# Side-chain substitutions in a nanobody against a bacterial P-II nitrogen regulator

This site on a bacterial P-II family nitrogen regulator asks a binder to cover a helical surface where nonpolar side chains lie among polar and charged groups. Burying the first kind is generally favorable, whereas the others lose contact with water and need suitable partners in return. All structures and binding effects described here are computed, and none has been checked by experiment.

Target sequence: MPLTQRKLVTIIAESALESLLVRDLKRLGVSGYTVADVRGEGARGKRKGDWDQNRTICLTSICQSPLAHAILDHLAATYFEDYAIVAYLSDVDVHRANKF

Starting nanobody sequence: EVQLVESGGGLVQAGDSLRLSCTASGRTSSIKYMAWFRQAPGKEREFVSVIYLKYGATDYADSVRGRFSISADSAKNTVYLQMNSLKPEDTAVYYCAVSLSKVYRRITNPEGVTHWGQGTQVTVSS

A model of the two together, with the target as the first chain:
Amino acid sequence: MPLTQRKLVTIIAESALESLLVRDLKRLGVSGYTVADVRGEGARGKRKGDWDQNRTICLTSICQSPLAHAILDHLAATYFEDYAIVAYLSDVDVHRANKF
Amino acid sequence: EVQLVESGGGLVQAGDSLRLSCTASGRTSSIKYMAWFRQAPGKEREFVSVIYLKYGATDYADSVRGRFSISADSAKNTVYLQMNSLKPEDTAVYYCAVSLSKVYRRITNPEGVTHWGQGTQVTVSS
């Protein structure tokens, strides 16, 4: 079975943004997403607030390239100025590409 | 108001290539995606290809992937569908489509399309 290339959208943000990010992704048309609790430290130090008391999420979605680019465009317009948020695309090869 | 005008259809032999174009006019500043659909005799309209205009990111129905290529010229508000290795099964009326919704699944589903072109006939003979 041949592999099909898709984009993996990865968003790292504070957990308080989860419901807003999920709503935005659904409105833009993702077929699914995954949320993981994560910890990390960036160039500015810990994510907002005390790192022991704040939770950071990693929200991911595998989707078609046009949608992946539209998601990043939306995130840049909506969140990047006011929030510490990281988003990026990766290329992935998947089986059963019609599921994404 | 958005108007879409397709051109480039015709009668060709199996294995030939054909290039369709679609020019958008009117209130085009809100258009993020443009797509091609097709409708064969006796069948429903089906998705063929889509492009996100800002970055040129594309996707295709499995039946045309590797044979068809969508591209855009943003300066002319025009999208193209290059159709290579045409088969009799590709015979259809091809429609240019936009949706004013920013929801991606709206533009890949005929029911989510807000504006259609008039269509251009492509006939591929064996």

Numbering is sequential along each chain and follows no antibody scheme. In the starting model, the binder's CDR1 and CDR2 loops meet the target helix that runs from S65 through D73, while CDR3 reaches target R27, L28 and their surroundings. Each step makes one substitution in the binder and compares it with the parent, the best design so far.

## 1. T58→D

Binder T58, in CDR2, only grazes target S65 and P66. Think of T58→D as a predicted upgrade to binding, and it is carried forward. The aspartate makes the same marginal contacts, so these do not explain the gain. One possibility is that the loop is more comfortable without threonine's branch next to the backbone.

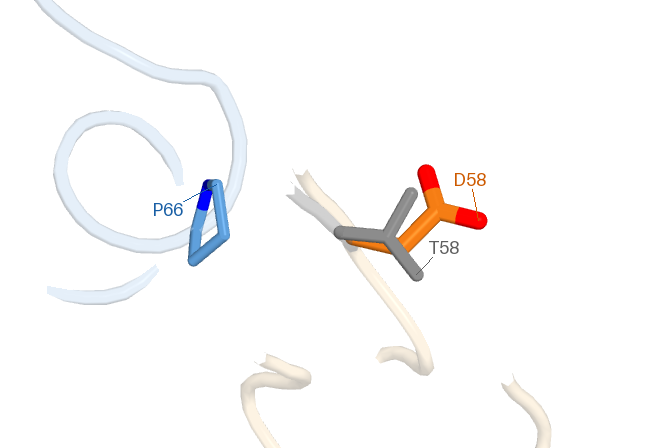
T58→D near target P66, with the old side chain in gray, the new one in orange and the target in blue. In every panel, a dashed line is a polar contact in that particular model; the text goes by what most predictions agree on, which may be fewer bonds.

## 2. Y104→I

Binder Y104, in CDR3, lies against target Q64, P66 and L67 and shares a backbone hydrogen bond with target L28. As a variant of the parent, Y104→I is predicted to be a much weaker binder and is dropped. No reliable bound arrangement emerges. Isoleucine is hydrophobic, but probably lacks the reach and flat face needed to span these residues.

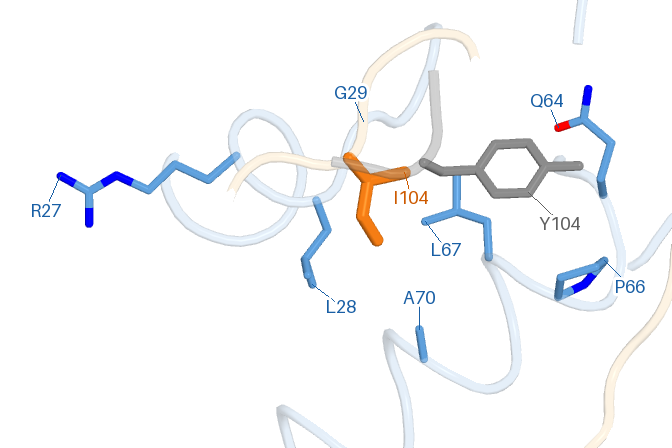
Y104→I laid onto the parent's pose, with target L28, Q64, P66 and L67.

## 3. A57→G

The methyl group of binder A57, in CDR2, rests on target H69. Carrying A57→G, the binder is severely impaired in modelled binding, so alanine stays. The variant cannot be placed with confidence. Glycine removes the methyl group and frees the backbone, and either change could unsettle the loop.

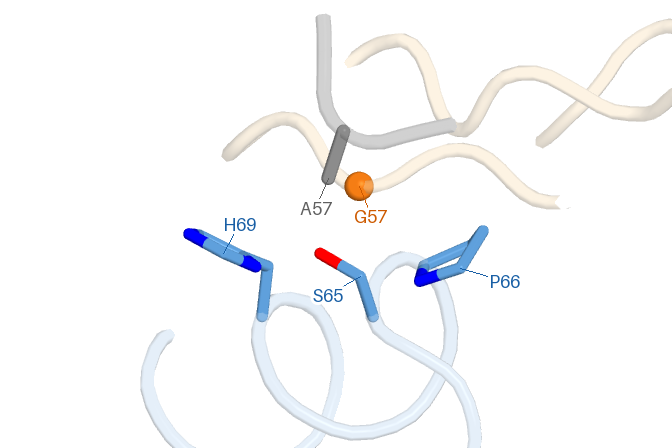
A57→G laid onto the parent's pose, with target S65, P66 and H69.

## 4. Y33→R

Binder Y33, in CDR1, sits against target P66. Y33→R amounts to a large downgrade in predicted binding and is set aside. Its position on the target is uncertain. Aromatic rings pair well with proline, and a flexible, charged arginine is presumably a poor replacement on that nonpolar surface.

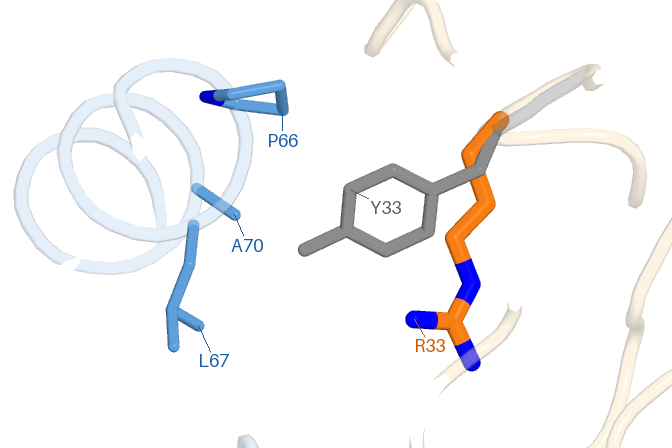
Y33→R laid onto the parent's pose, with target P66, L67 and A70.

## 5. Y104→A

This step removes the ring that binder Y104 holds against target Q64, P66 and L67. The Y104→A variant is expected to bind far more weakly than the parent, which is retained. No dependable complex is obtained. Alanine could in principle keep the backbone hydrogen bond, so this result and the isoleucine result both point to the tyrosine side chain itself.

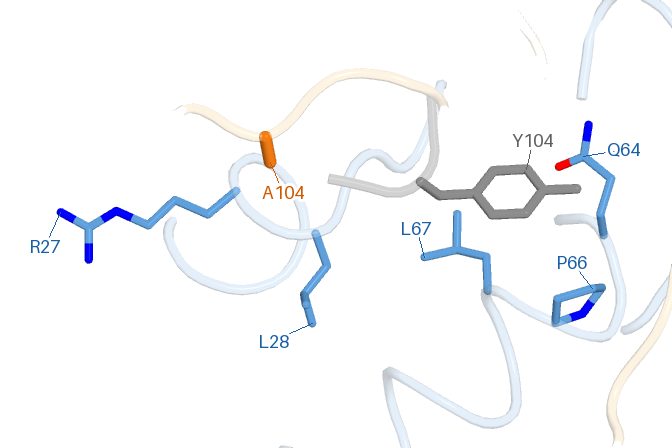
Y104→A laid onto the parent's pose, with target L28, Q64, P66 and L67.

## 6. Y52→V

Binder Y52, in CDR2, covers target P66, H69, A70 and D73 and forms a hydrogen bond with D73. With Y52→V, computed binding is greatly impaired, and the tyrosine is kept. The new contacts cannot be assigned. Valine has no hydroxyl and is likely too short to lie along successive turns of the helix.

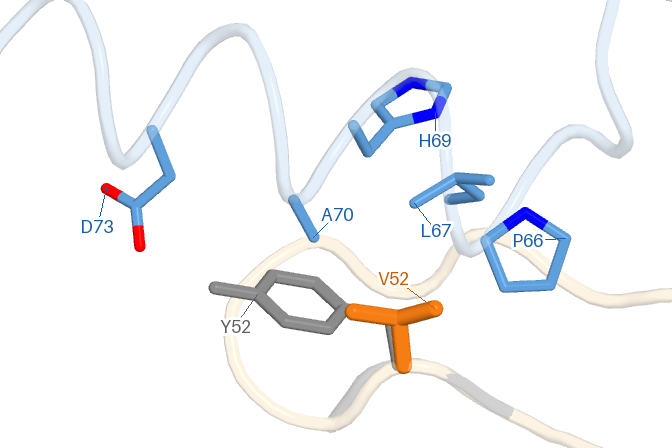
Y52→V laid onto the parent's pose, with target P66, H69, A70 and D73.

## 7. R105→N

In the parent, binder R105 of CDR3 donates a hydrogen bond to the backbone of target G29. R105→N counts as an upgrade to predicted binding and joins D58 in the new parent. The asparagine has no persistent target contact at this stage, so the contacts leave the gain unexplained. A shorter, neutral side chain may cost less to immobilize and desolvate.

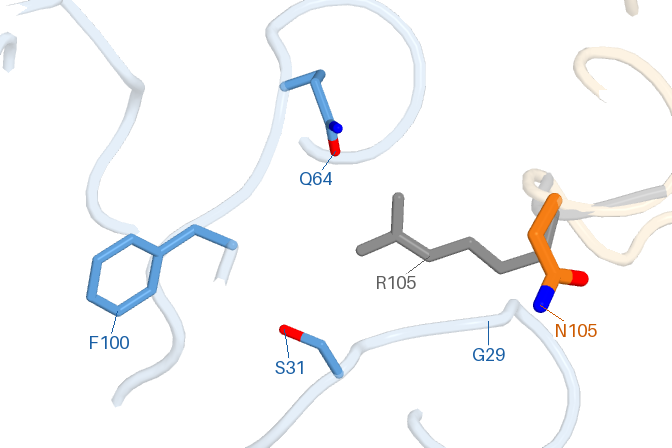
R105→N with target G29, S31, Q64 and F100.

## 8. D58→L

Binder D58 lies at the margin of the interface, brushing target S65 and P66. Relative to the parent, D58→L is modelled as a much weaker binder, and aspartate remains. The variant has no well-defined binding mode. There is little direct contact to lose, so the bulkier nonpolar side chain may instead disturb CDR2.

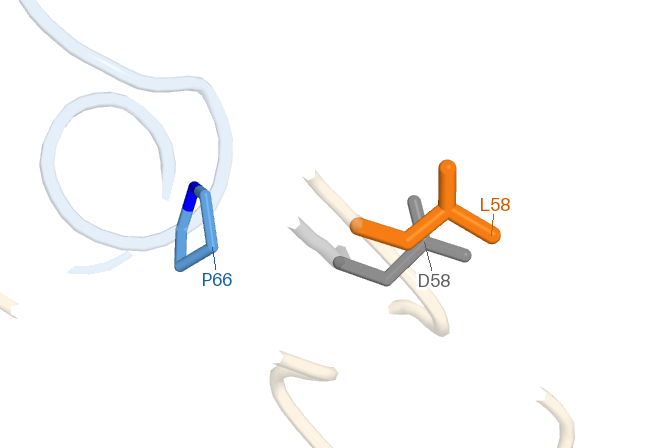
D58→L near target P66.

## 9. V50→F

Binder V50, in CDR2, makes only glancing contact with target P66. Carrying V50→F, the binder is predicted to be heavily impaired, and the parent stands. Modelling yields no trustworthy complex. A phenyl ring might crowd the binder side chains already gathered around the proline.

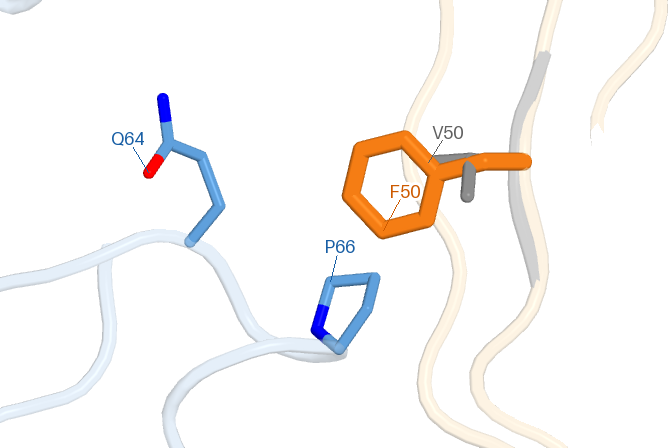
V50→F laid onto the parent's pose, with target Q64 and P66.

## 10. A57→L

In the current parent, binder A57 fits against target S65 and H69. Think of A57→L as a major downgrade to expected binding, and it is not adopted. The bound geometry is unresolved, but leucine probably holds the loop away from the helix. Taken with the glycine result, this suggests a space suited to about one methyl group.

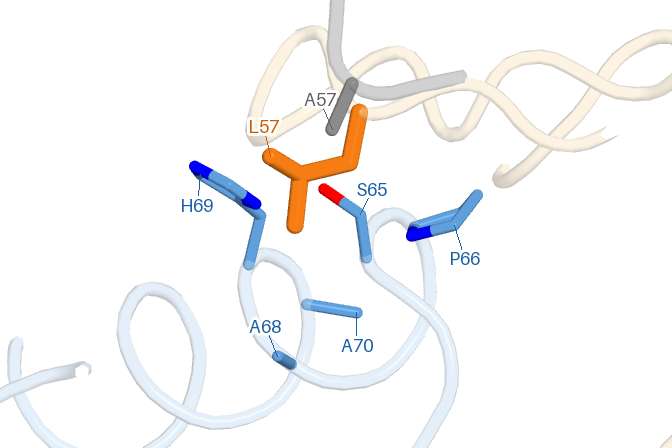
A57→L laid onto the parent's pose, with target S65, P66 and H69.

## 11. D59→F

Binder D59, in CDR2, lies against target Q64 and P66. As a variant of the parent, D59→F is computed to bind far more weakly and is discarded. It finds no convincing placement. Phenylalanine both removes a negative charge and adds considerable bulk, and this step cannot separate the two effects.

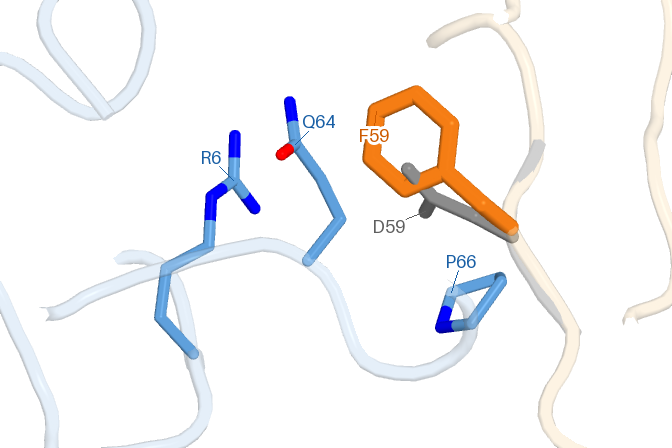
D59→F laid onto the parent's pose, with target R6, Q64 and P66.

## 12. D59→I

The same binder aspartate, beside target Q64 and P66, now becomes a branched aliphatic residue. With D59→I, predicted binding is sharply impaired, so D59 stays. Its contacts are again indeterminate. Isoleucine is smaller than phenylalanine, which suggests that the loss of the carboxylate matters apart from any crowding by a ring.

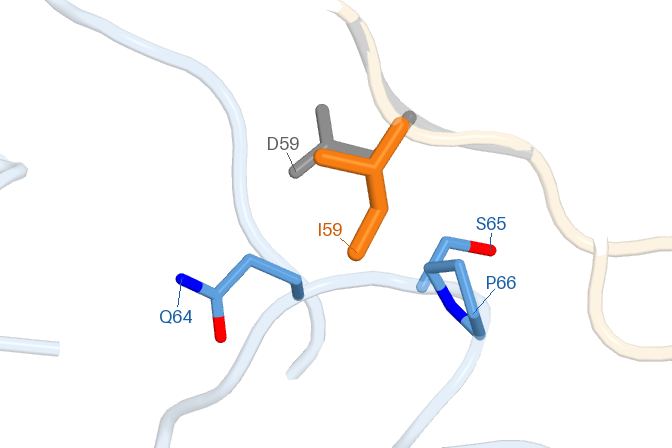
D59→I laid onto the parent's pose, with target Q64, S65 and P66.

## 13. Y55→F

Binder Y55, in CDR2, contacts target H69 and D73, and in this parent it also forms a hydrogen bond with D73. Y55→F is a large downgrade to modelled binding and is left behind. No secure pose results, although only the hydroxyl is removed. That group seems to matter here, whether by bonding to D73 or by keeping the edge of the ring polar.

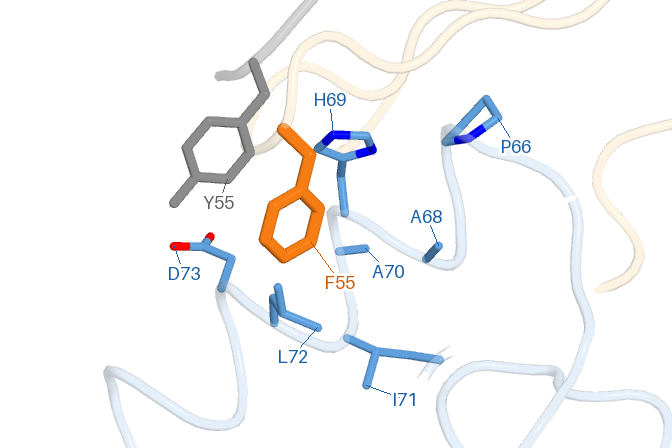
Y55→F laid onto the parent's pose, with target H69, L72 and D73.

## 14. D58→Y

This substitution puts an aromatic ring at binder D58, which only skims target S65 and P66. The D58→Y variant is predicted to be a far weaker binder than the parent, which is kept. It cannot be positioned reliably. As with leucine, the likely difficulty is a larger side chain between binder A57 and D59, both of which contact the target.

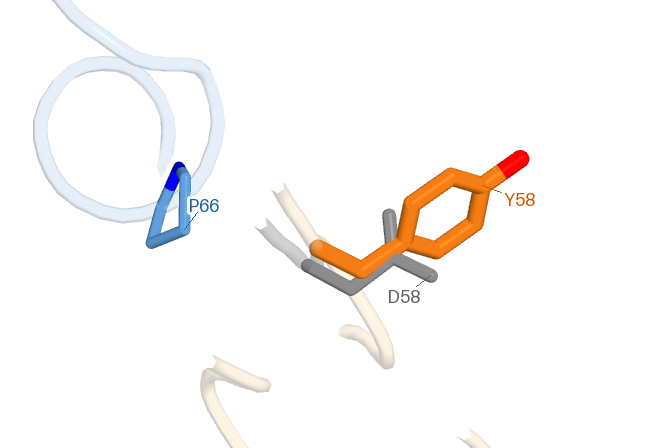
D58→Y near target P66.

## 15. V103→N

Binder V103, in CDR3, is in faint contact with target R27, L28 and G29. Carrying V103→N, the binder is greatly improved in predicted binding and becomes the parent.

N103 forms a hydrogen bond with the backbone of target R27 and settles against R27 and L28. These residues end a helix, where backbone carbonyls often lack partners, so an amide plausibly offers what valine cannot. Elsewhere, binder N105 gains a hydrogen bond to the backbone of target G29, while binder Y55 loses its bond to target D73. That particular bond therefore appears dispensable in the new parent.

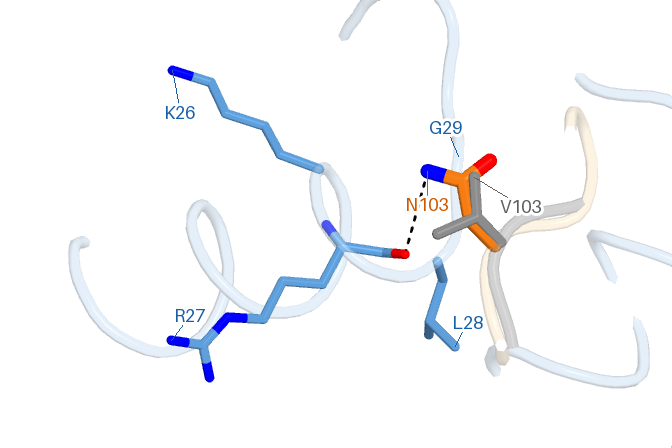
V103→N with target K26, R27, L28 and G29.

## 16. D58→A

Binder D58, still barely reaching target S65 and P66, is trimmed to alanine. Think of D58→A as roughly neutral for predicted binding, and the parent keeps D58. Alanine makes the same slight contacts, so the negative charge seems unnecessary. Across the residues tried, the position appears to prefer a compact side chain without threonine's branching.

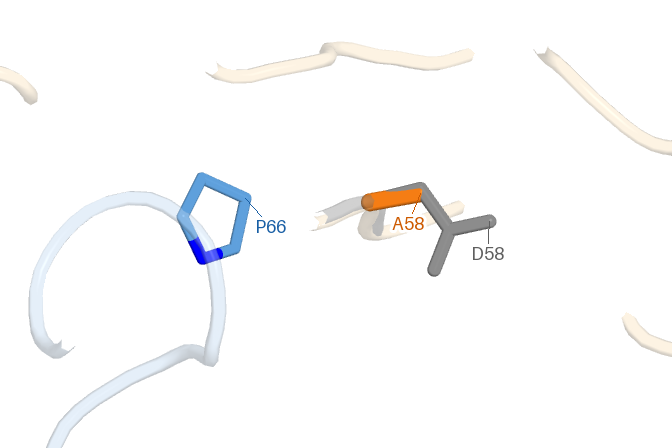
D58→A near target P66.

## 17. D59→G

This step deletes the side chain that binder D59 presents to target Q64 and P66. As a variant of the parent, D59→G is expected to be a much weaker binder and is not retained. The model gives no firm binding mode. Crowding cannot account for this loss, which more likely reflects the missing carboxylate and perhaps a looser backbone.

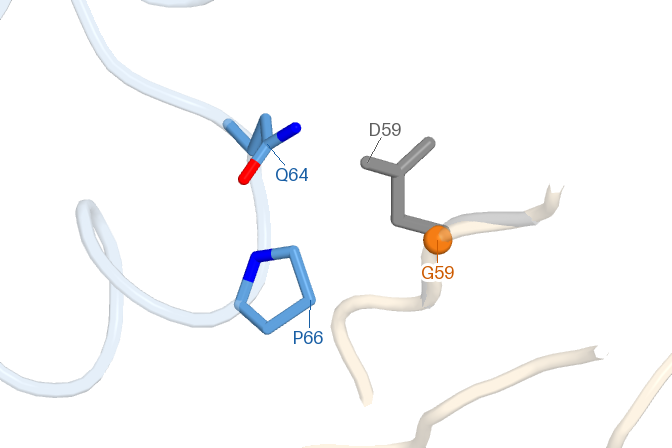
D59→G laid onto the parent's pose, with target Q64 and P66.

## 18. D59→N

Asparagine nearly preserves the shape of binder D59 against target Q64 and P66 while removing its charge. With D59→N, computed binding is strongly impaired, and the parent is unchanged. The variant's contacts remain uncertain. All four replacements at this position lose the carboxylate, making it the probable requirement, although no salt bridge to the target is seen that would explain why.

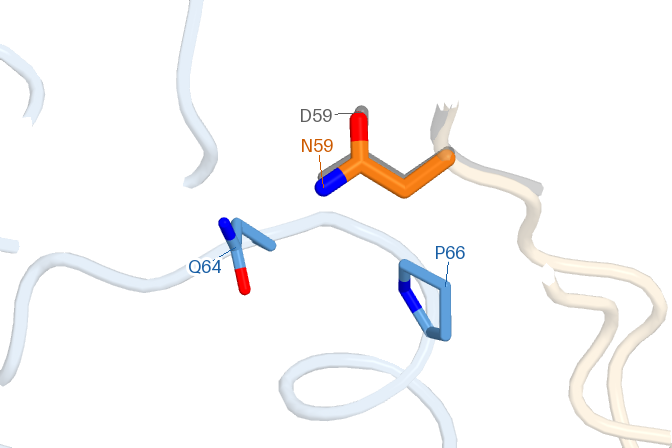
D59→N laid onto the parent's pose, with target Q64 and P66.

## The resulting design and the target's preferences

The best design carries T58→D/V103→N/R105→N. It is predicted to bind far better than the starting nanobody, and its interface is modelled with confidence.

Final sequence: EVQLVESGGGLVQAGDSLRLSCTASGRTSSIKYMAWFRQAPGKEREFVSVIYLKYGADDYADSVRGRFSISADSAKNTVYLQMNSLKPEDTAVYYCAVSLSKNYNRITNPEGVTHWGQGTQVTVSS

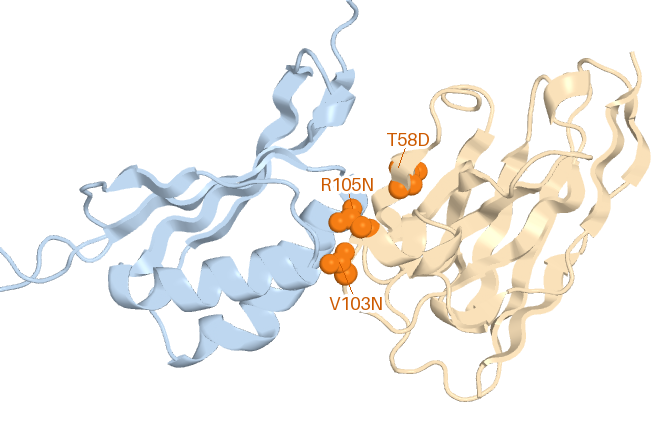
The whole final complex, with the target in pale blue, the binder in pale orange and the side chains that differ from the start as orange spheres.

The predictions favor aromatic cover around target P66, supplied by binder Y33, Y52 and Y104. Further along the helix they favor tyrosine over phenylalanine at binder position 55, beside target H69 and D73. Target D73 also receives a hydrogen bond from binder Y52 and forms a salt bridge with binder K54, a position that is not varied here. The rest of CDR2 does best with compact residues: valine at 50, alanine at 57, aspartate or alanine at 58 and, among those tried, only aspartate at 59.

In CDR3, the models favor short, neutral amides at binder positions 103 and 105, which in the final design bond to the backbone of target R27 and G29. They disfavor replacing the interface tyrosines, adding bulk at binder positions 50, 57 or 58, placing glycine at 57 and removing the carboxylate at 59. The largest predicted gain comes from giving a loosely engaged nonpolar position a side chain that can hydrogen-bond to the target's backbone.